The target is a bacterial carrier domain-containing protein, with this sequence: MTAPSADILRNDVDEIIRRIRPDFKGEIKDADRLREDIGLDSLHAMELLSAVTEKYELDVDIEEVQEVKTVGDVVNFLTTTMG

We start from an antibody Fv, its heavy and light chains each numbered sequentially: VH: EVQLVESGGGLVQPDGSLRLSCAVSGYSSSRFLPINWIRQTPGKGLEWVASVIVAEFINYNPSVKGRITISRDGSKNTFYLQMNSLRAEDTAVYYCAKLDNDSSKFYLDVWGQGTLVTVSS VL: DIQLTQSPSSLSASVGDRVTITCRASKSIIRGGHNALNWYQQKPGRAPKLLIYAASYLQSGVPSRFSGSGSGTHFTLTISSLQPEDFATYYCQQVFGDPFTFGQGTKVEIK

This is the structural model for those sequences.
């Protein structure tokens, strides 16, 4: 398999968010903002980003990760970093 | 090993401004670097000032909110603490430190040596 | 804000003594099933050094004479046999939520 599809990456991201916020209810959408819509605090954000970088064994590009605001942005960050 | 080095401390007048730097080195590659600023005075001990995970997750101690901002140099692994409207109570040694975690157990594992800020007339 | 109160504020001890320092939190600091309480050692003119995280987990490279215990609001740092290099100030810190607060410190001095 080449790099995972965006759909596969999105499913992985959703699973991590549900693990970090087991109390979160509702559908997770690409446009959902991590802080305002999902309701992540700073420690949750740390957990999410650490989990995705560990899962895919990624080095973080600090400039790219600074642009992450939404669930969709996390997937885009992953596709760009794996590309 | 990751190393953090603070700089930019010094003597400043009340209501003045100062920018502190936290330079990150010792990495083989750029890693996720949640940076915290902590200050220390003999009277108040250790006080958390601010943290940055990514641009959307920056938090400040309410005691400094509105006067202090974190930023970074996009072309370097350097973080800045911009301090404005400085008061005598801001006199402290300022440390930057890296936040890390072990299965959702969080801690500050790497600290810089500190830089002294003195606010006096 | 979560307040952390350490006891005692200072103590005098001899090499070989067992030393116990307590930290009390103003509310329970269990987050995600873990005690969000860390212990740091600081020597004069130096930055704090992490000893213990999550109440009881020993940081890599820290001597096994250091141990931590407690849960919820009551926490203890123990040094089983004090060594000359252990004379320092010890701080607890909560990372349950911002602002992340520290205890006022406990100074361990040579008797």
């Amino acid at each position: 398999m080449t790099a995972p599809s965006a759909d596969i990456l999105r499913n992985d991201v959703d699973e991590i968010i549900r693990r970090i916020r087991p109390d979160f209810k509702g559908e997770i959408k690409d446009a959902d903002r991590l802080r305002e819509d999902i309701g992540l605090d700073s420690l949750h954000a740390m957990e999410l980003l650490s989990a995705v970088t560990e899962k895919y064994e990624l080095d973080v590009d600090i400039e790219e990760v600074q642009e992450v605001k939404t669930v969709g942005d996390v997937v885009n960050f992953l596709t760009t970093t794996m590309g | 090993e990751v190393q953090l080095v603070e700089s930019g401390g010094g003597l400043v007048q009340p209501d003045g401004s100062l920018r502190l730097s936290c330079a990150v080195s010792g990495y083989s590659s750029s890693r996720f670097l949640p940076i915290n600023w902590i200050r220390q005075t003999p009277g108040k001990g250790l006080e958390w000032v601010a943290s940055v995970i990514v641009a959307e997750f920056i938090n400040y101690n309410p005691s400094v909110k509105g006067r202090i901002t974190i930023s970074r140099d996009g072309s370097k692994n350097t973080f800045y603490l911009q301090m404005n409207s400085l008061r005598a109570e801001d006199t402290a040694v300022y440390y930057c430190a890296k936040l890390d975690n072990d299965s959702s157990k969080f801690y500050l594992d790497v600290w810089g040596q500190g830089t002294l800020v003195t606010v006096s007339s | 804000d979560i307040q952390l109160t350490q006891s005692p504020s200072s103590l005098s001890a001899s090499v070989g003594d067992r030393v116990t320092i307590t930290c009390r939190a103003s509310k329970s600091i269990i987050r995600g099933g873990h005690n969000a309480l860390n212990w740091y050692q600081q020597k004069p003119g130096r930055a704090p050094k992490l000893l213990i995280y999550a109440a009881s987990y020993l940081q890599s490279g820290v001597p096994s004479r250091f141990s931590g215990s407690g849960s919820g609001t009551h926490f203890t740092l123990t040094i089983s046999s004090l060594q000359p290099e252990d004379f320092a100030t010890y701080y607890c810190q909560q990372v349950f939520g911002d602002p992340f607060t520290f205890g006022q410190g406990t100074k361990v001095e040579i008797k």

Everything we say here about structures and binding comes from computational prediction, and none of it has been measured.

## Heavy I58R

Our first mutant is heavy I58R, in CDR-H2, and computed binding stays about level. The isoleucine only grazes target R35, and the arginine does the same. A side chain so peripheral probably has little influence, even when it gains a charge. We keep the starting antibody as the working design.

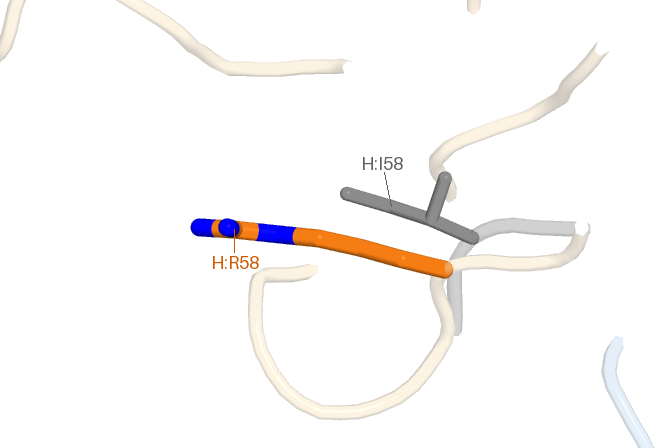
Heavy I58R, with the old side chain in gray and the new in orange; target residues, blue in these close-ups, are too distant to appear here. Throughout, dashed lines are the polar contacts of just the one model drawn; the discussion ignores those that don't recur across predictions.

## Heavy F106Y

Next comes heavy F106Y, in CDR-H3, which the calculation disfavors. The phenylalanine rests against L43, M46 and E47 on a target helix. Tyrosine keeps L43 and M46, but meets E47 through a hydrogen bond in place of packing. Elsewhere, heavy F32 picks up target I62. Burying a hydroxyl means stripping away water, and the new bond may not repay that cost. We retain phenylalanine.

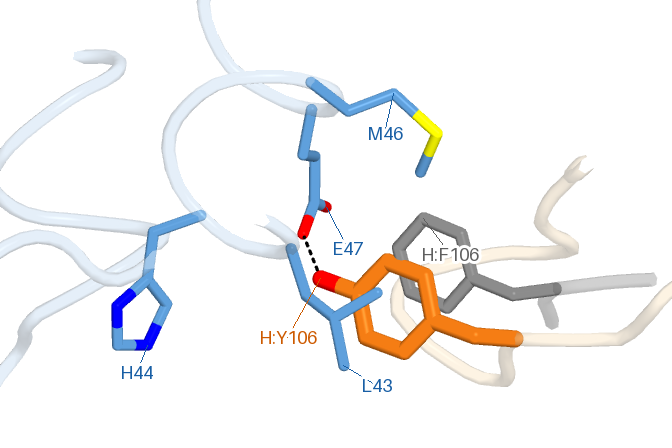
Heavy F106Y beside target L43, H44, M46 and E47.

## Heavy F57I

With heavy F57I, in CDR-H2, computed binding goes down. Look at how much the ring covers: target L34 and R35, the loop residues L40 and D41, and S42 and A45 in the following helix. Isoleucine reaches only S42. Both side chains are hydrophobic, so the likely issue is shape, with a short, branched group unable to replace a broad, flat one. The working design is unchanged.

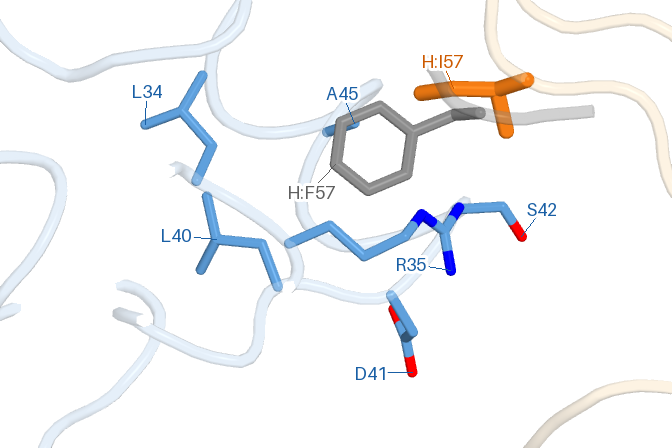
Heavy F57I with target L34, R35, L40, D41, S42 and A45.

## Light R31E

Over in CDR-L1, light R31E is predicted to be damaging. The arginine forms a salt bridge with target D41 and lies against L43. Glutamate gives up both and merely brushes target H44. We have put a negative charge where a positive one paired with an aspartate, which plausibly explains the decline, along with the lost packing. The arginine stays.

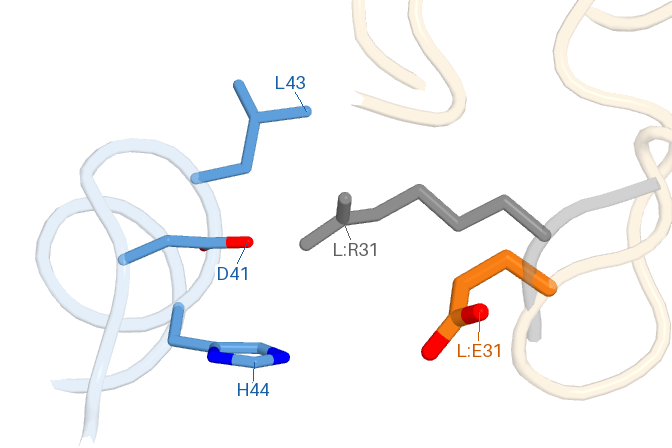
Light R31E near target D41, L43 and H44.

## Heavy R31Y and F106W

This mutant combines heavy R31Y in CDR-H1 with heavy F106W in CDR-H3, and it is disfavored by the calculation. At heavy 31, a glancing contact with target V60 becomes real packing. The tryptophan behaves like the earlier tyrosine at 106, holding target L43 and M46 while trading packing on E47 for a hydrogen bond.

Other contacts disappear: heavy V54 leaves target V65, heavy N101 leaves M46, and heavy N59 loses its hydrogen bond to S42. The bulkier ring may be shifting the interface, but we cannot separate the two swaps, and we keep neither.

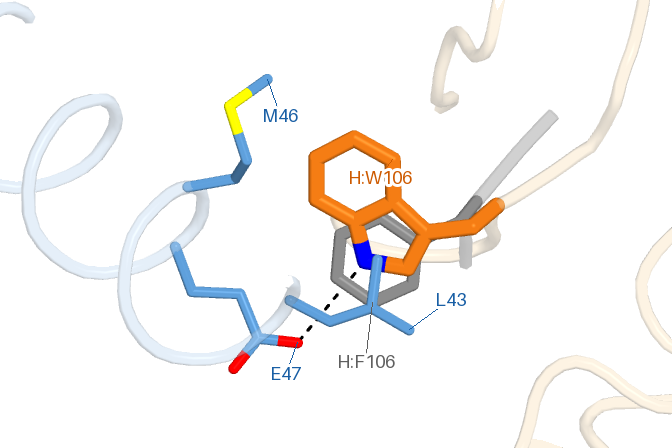
The heavy F106W swap against target L43, M46 and E47.

## Heavy E56D

Shortening an acidic side chain in CDR-H2 gives heavy E56D, which is predicted to be tolerated. Aspartate preserves the backbone hydrogen bond to target R35 and the packing against K69, and it still sits near the like charge of E36. What goes is the salt bridge to K69, so that ion pair apparently contributes little. With no gain, we stay with glutamate.

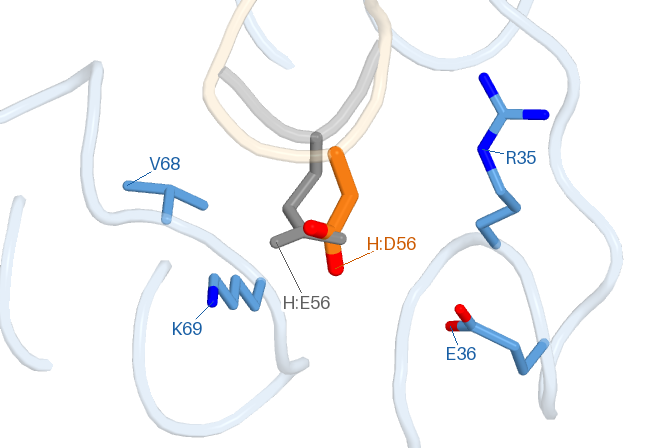
Heavy E56D among target R35, E36, V68 and K69.

## Heavy S30V

For heavy S30V, in CDR-H1, the calculation shows no real preference. The serine's backbone makes a hydrogen bond to the backbone of target V60. With valine that bond is gone, leaving only a faint contact with target D59. This suggests that the bond is dispensable, or that its loss is offset in some way we cannot see. Serine remains.

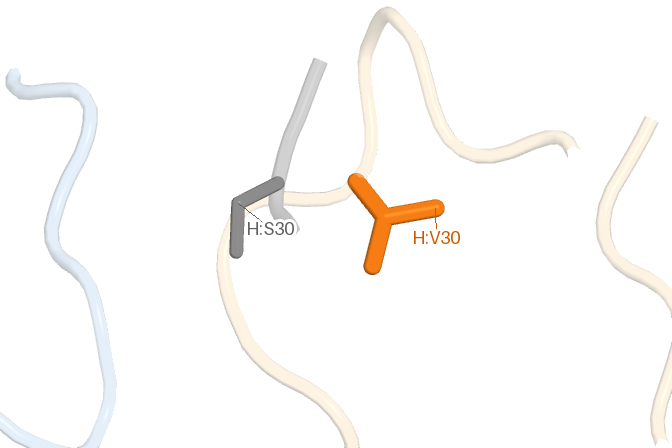
Heavy S30V, with the old binder superimposed on the new pose and no target residue near enough to draw.

## Heavy R31Y and L99V

Now heavy R31Y is paired with heavy L99V in CDR-H3, and computed binding goes down. This time the tyrosine only skims target V60 and I62. The leucine was in marginal contact with target L43 and M46, while the valine settles against M46. Meanwhile, heavy N101 loses M46 and heavy S104 loses its hydrogen bond to target E47, so CDR-H3 may be sitting less well.

Both mutants containing R31Y fare worse, but we never see that swap alone and cannot assign it the blame. Neither swap goes forward.

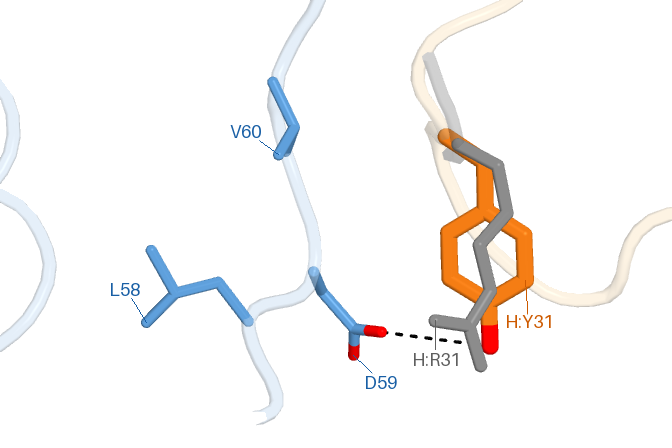
The heavy R31Y swap next to target L58, D59 and V60.

## Heavy F57R

The calculation disfavors heavy F57R. Arginine is long enough to lie against target R35 and to hydrogen-bond with the backbone of L40 and D41, but the ring's wider packing is lost. Its neighbors rearrange too: heavy V54 moves from target L49 and V65 to A45 and M46, and heavy A55 takes up V65. The polar bonds seem a poor exchange for the aromatic surface, and we keep F57.

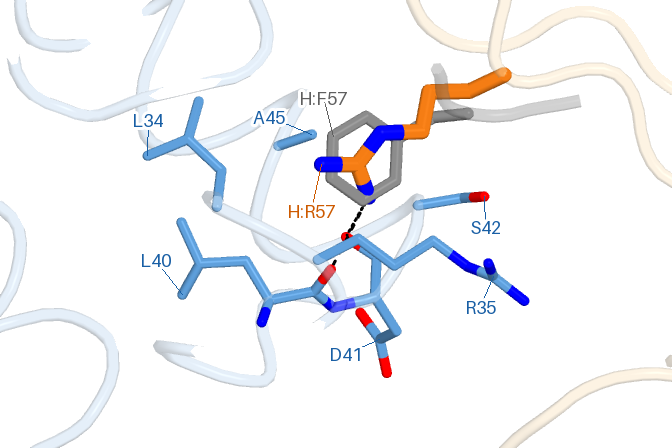
Heavy F57R with target L34, R35, L40, D41, S42 and A45.

## Heavy S104R

In CDR-H3, heavy S104R leaves computed binding essentially where it was. Serine offers a hydrogen bond to target E47. Arginine packs against that glutamate, forms a salt bridge with it and reaches the backbone of target I20 with a hydrogen bond. Why do the extra contacts bring no benefit? Perhaps ordering a long, flexible, well-hydrated side chain costs about as much as they return. The working design keeps serine.

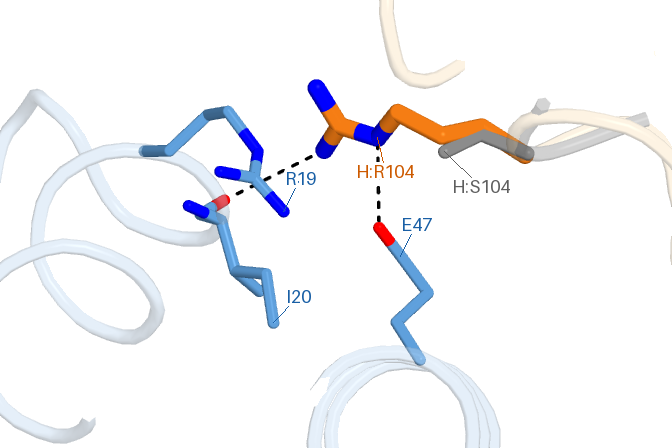
Heavy S104R near target R19, I20 and E47.

## Heavy N59D

With heavy N59D, in CDR-H2, computed binding goes up. Asparagine makes a hydrogen bond to target S42. Aspartate, almost identical in shape, keeps that bond and adds a salt bridge to target R35. Farther away, heavy F32 gains target I62 and heavy V54 loses L49. The likeliest source of the benefit is a complementary charge added with no extra bulk. This mutant becomes the working design.

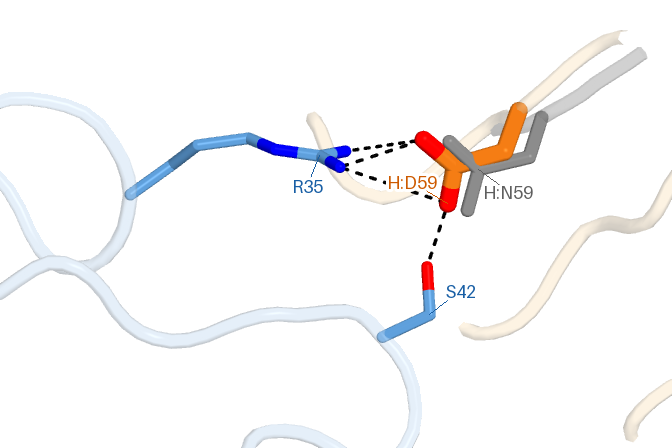
Heavy N59D with target R35 and S42.

## Heavy F57N

On that new background, heavy F57N is predicted to be damaging. Asparagine hydrogen-bonds to target R35 and touches S42, but it no longer covers L34, L40, D41 or A45. Heavy V54 again shifts from target V65 toward A45, and heavy A55 moves onto V65. As with arginine, a polar contact appears unable to make up for the missing ring, so we discard the swap.

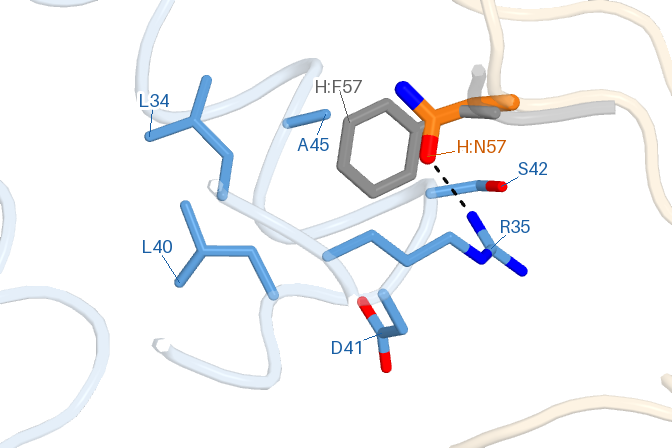
Heavy F57N with target L34, R35, L40, D41, S42 and A45.

## Heavy V54I

Heavy V54I adds one carbon to a CDR-H2 side chain, and it is favored by the calculation. In the working design, the valine packs only against target V65. Isoleucine holds V65, recovers L49 and also reaches Q66, although heavy F32 lets go of target I62. The extra length probably fills hydrophobic space between the helices carrying L49 and V65. We carry V54I forward alongside N59D.

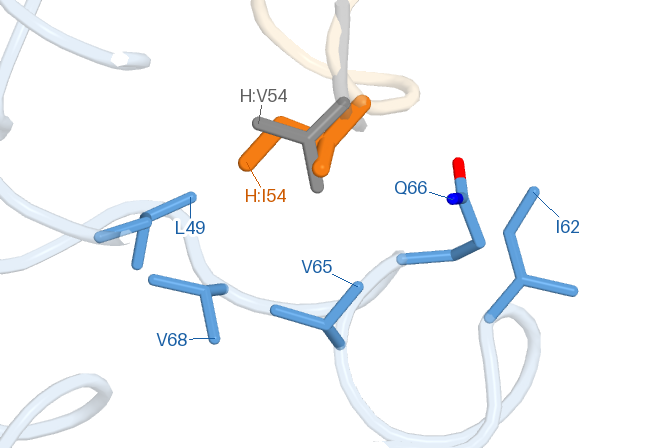
Heavy V54I among target L49, I62, V65, Q66 and V68.

## Heavy F57K

When we make heavy F57K, computed binding goes down sharply. The lysine finds no stable contact with the target, so all of the ring's packing is lost. The disturbance spreads along CDR-H2: heavy E56 loses its backbone hydrogen bond to target R35, and heavy I54 and A55 both lose Q66.

New contacts, from heavy S29 to target D59, heavy F32 to I62 and heavy I54 to A45, do not rescue it. Taking the swaps at 57 together, we can infer that the ring anchors this loop. It stays in the working design.

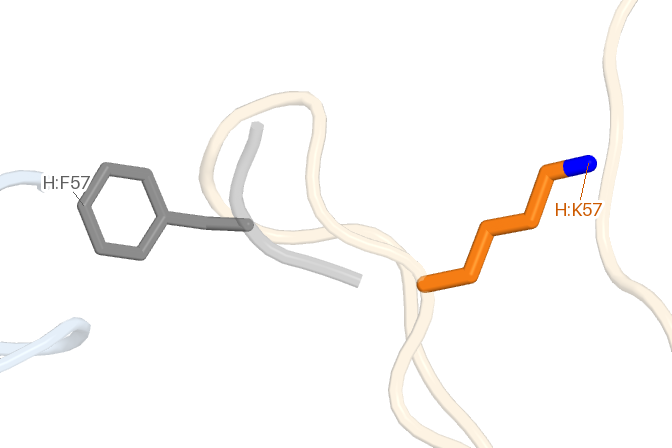
Heavy F57K, with the old binder superimposed on the new pose and no target residue close enough to show.

## Heavy S30E

Back in CDR-H1, heavy S30E is predicted to be tolerated. The backbone hydrogen bond to target V60 disappears, as it did with valine. The glutamate rests against target D59, bringing two negative charges together. Packing may offset the repulsion, or water may screen it; the contacts don't tell us which. This position seems permissive, and we leave it as serine.

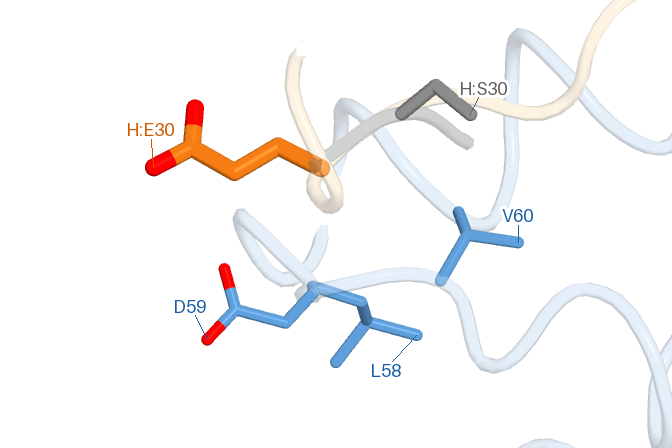
Heavy S30E beside target L58, D59 and V60.

## Light F100T

Light F100T, in CDR-L3, makes little difference to computed binding. The phenylalanine packs against target L43, whereas threonine has no lasting contact with the target. Heavy F106 and light R31 also cover L43 in the working design, which may make this ring redundant. Evidently an aromatic residue can sit at the interface without being an anchor. The swap is not adopted.

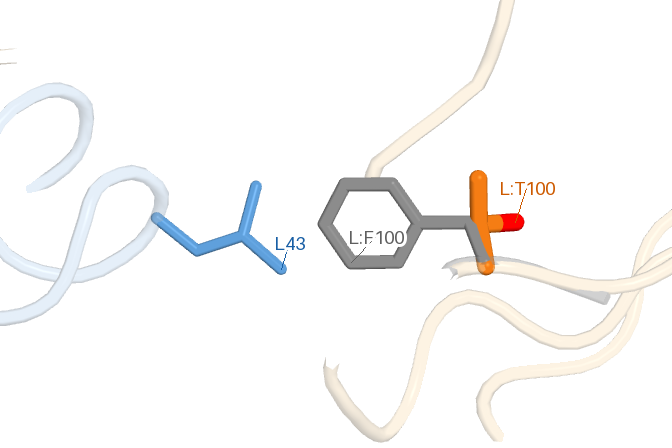
Light F100T next to target L43.

## Heavy P34Y and I53L

Heavy P34Y in CDR-H1, together with heavy I53L in CDR-H2, is predicted to be advantageous. Proline touches only target M46, while tyrosine extends across S42, L43 and M46. At heavy 53, leucine keeps M46 and exchanges S42 for A45. Heavy F32 also gains target T53, V60 and V65, though heavy L99 comes away from M46.

The pair seems to fit the helix around M46 more fully, but we cannot credit either swap individually. Both join the working design.

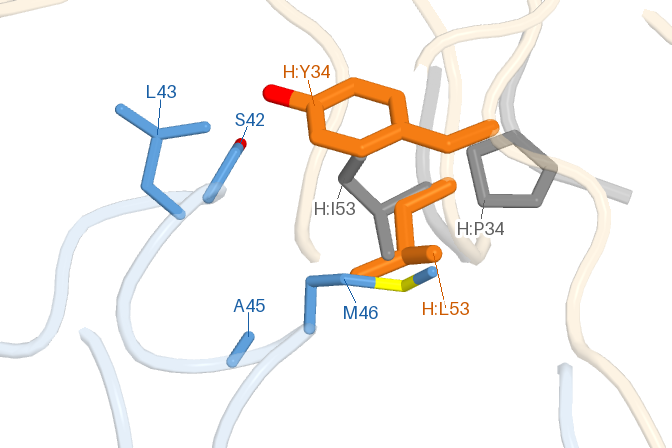
Heavy P34Y and I53L against target S42, L43, A45 and M46.

## What this target wants

Our best design carries heavy P34Y, I53L, V54I and N59D, with the light chain unchanged. Its modelled interface is confident, and its computed binding is far above that of the starting antibody.

Here is its sequence: VH: EVQLVESGGGLVQPDGSLRLSCAVSGYSSSRFLYINWIRQTPGKGLEWVASVLIAEFIDYNPSVKGRITISRDGSKNTFYLQMNSLRAEDTAVYYCAKLDNDSSKFYLDVWGQGTLVTVSS VL: DIQLTQSPSSLSASVGDRVTITCRASKSIIRGGHNALNWYQQKPGRAPKLLIYAASYLQSGVPSRFSGSGSGTHFTLTISSLQPEDFATYYCQQVFGDPFTFGQGTKVEIK

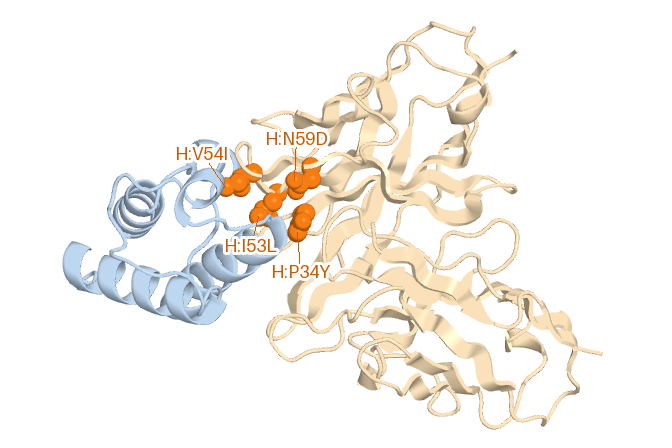
The final complex, with the target in pale blue, the binder in pale orange and the side chains that differ from the start as orange spheres.

The predictions favor broad, close-fitting packing on and around the target helix that holds S42, L43, A45, M46 and L49. Phenylalanine at heavy 57 is the clearest requirement, spanning from that helix to L34 and R35. Heavy 106 also prefers phenylalanine, over L43, M46 and E47. Isoleucine suits heavy 54, between target L49 and V65, and tyrosine at heavy 34 with leucine at heavy 53 is favored as a pair around M46. Heavy F32 packs widely too, though it is never varied.

Charge is favored in particular places: aspartate at heavy 59 facing target R35, and arginine at light 31 facing target D41. The salt bridges from heavy 56 and 104 appear to matter little, and heavy 30, heavy 58 and light 100 tolerate the swaps tried.

The predictions argue against reversing the charge at light 31, and against trading the packing of heavy F57 or F106 for hydrogen bonds. At heavy 57, they favor keeping the ring over a smaller hydrophobic, polar or positively charged side chain.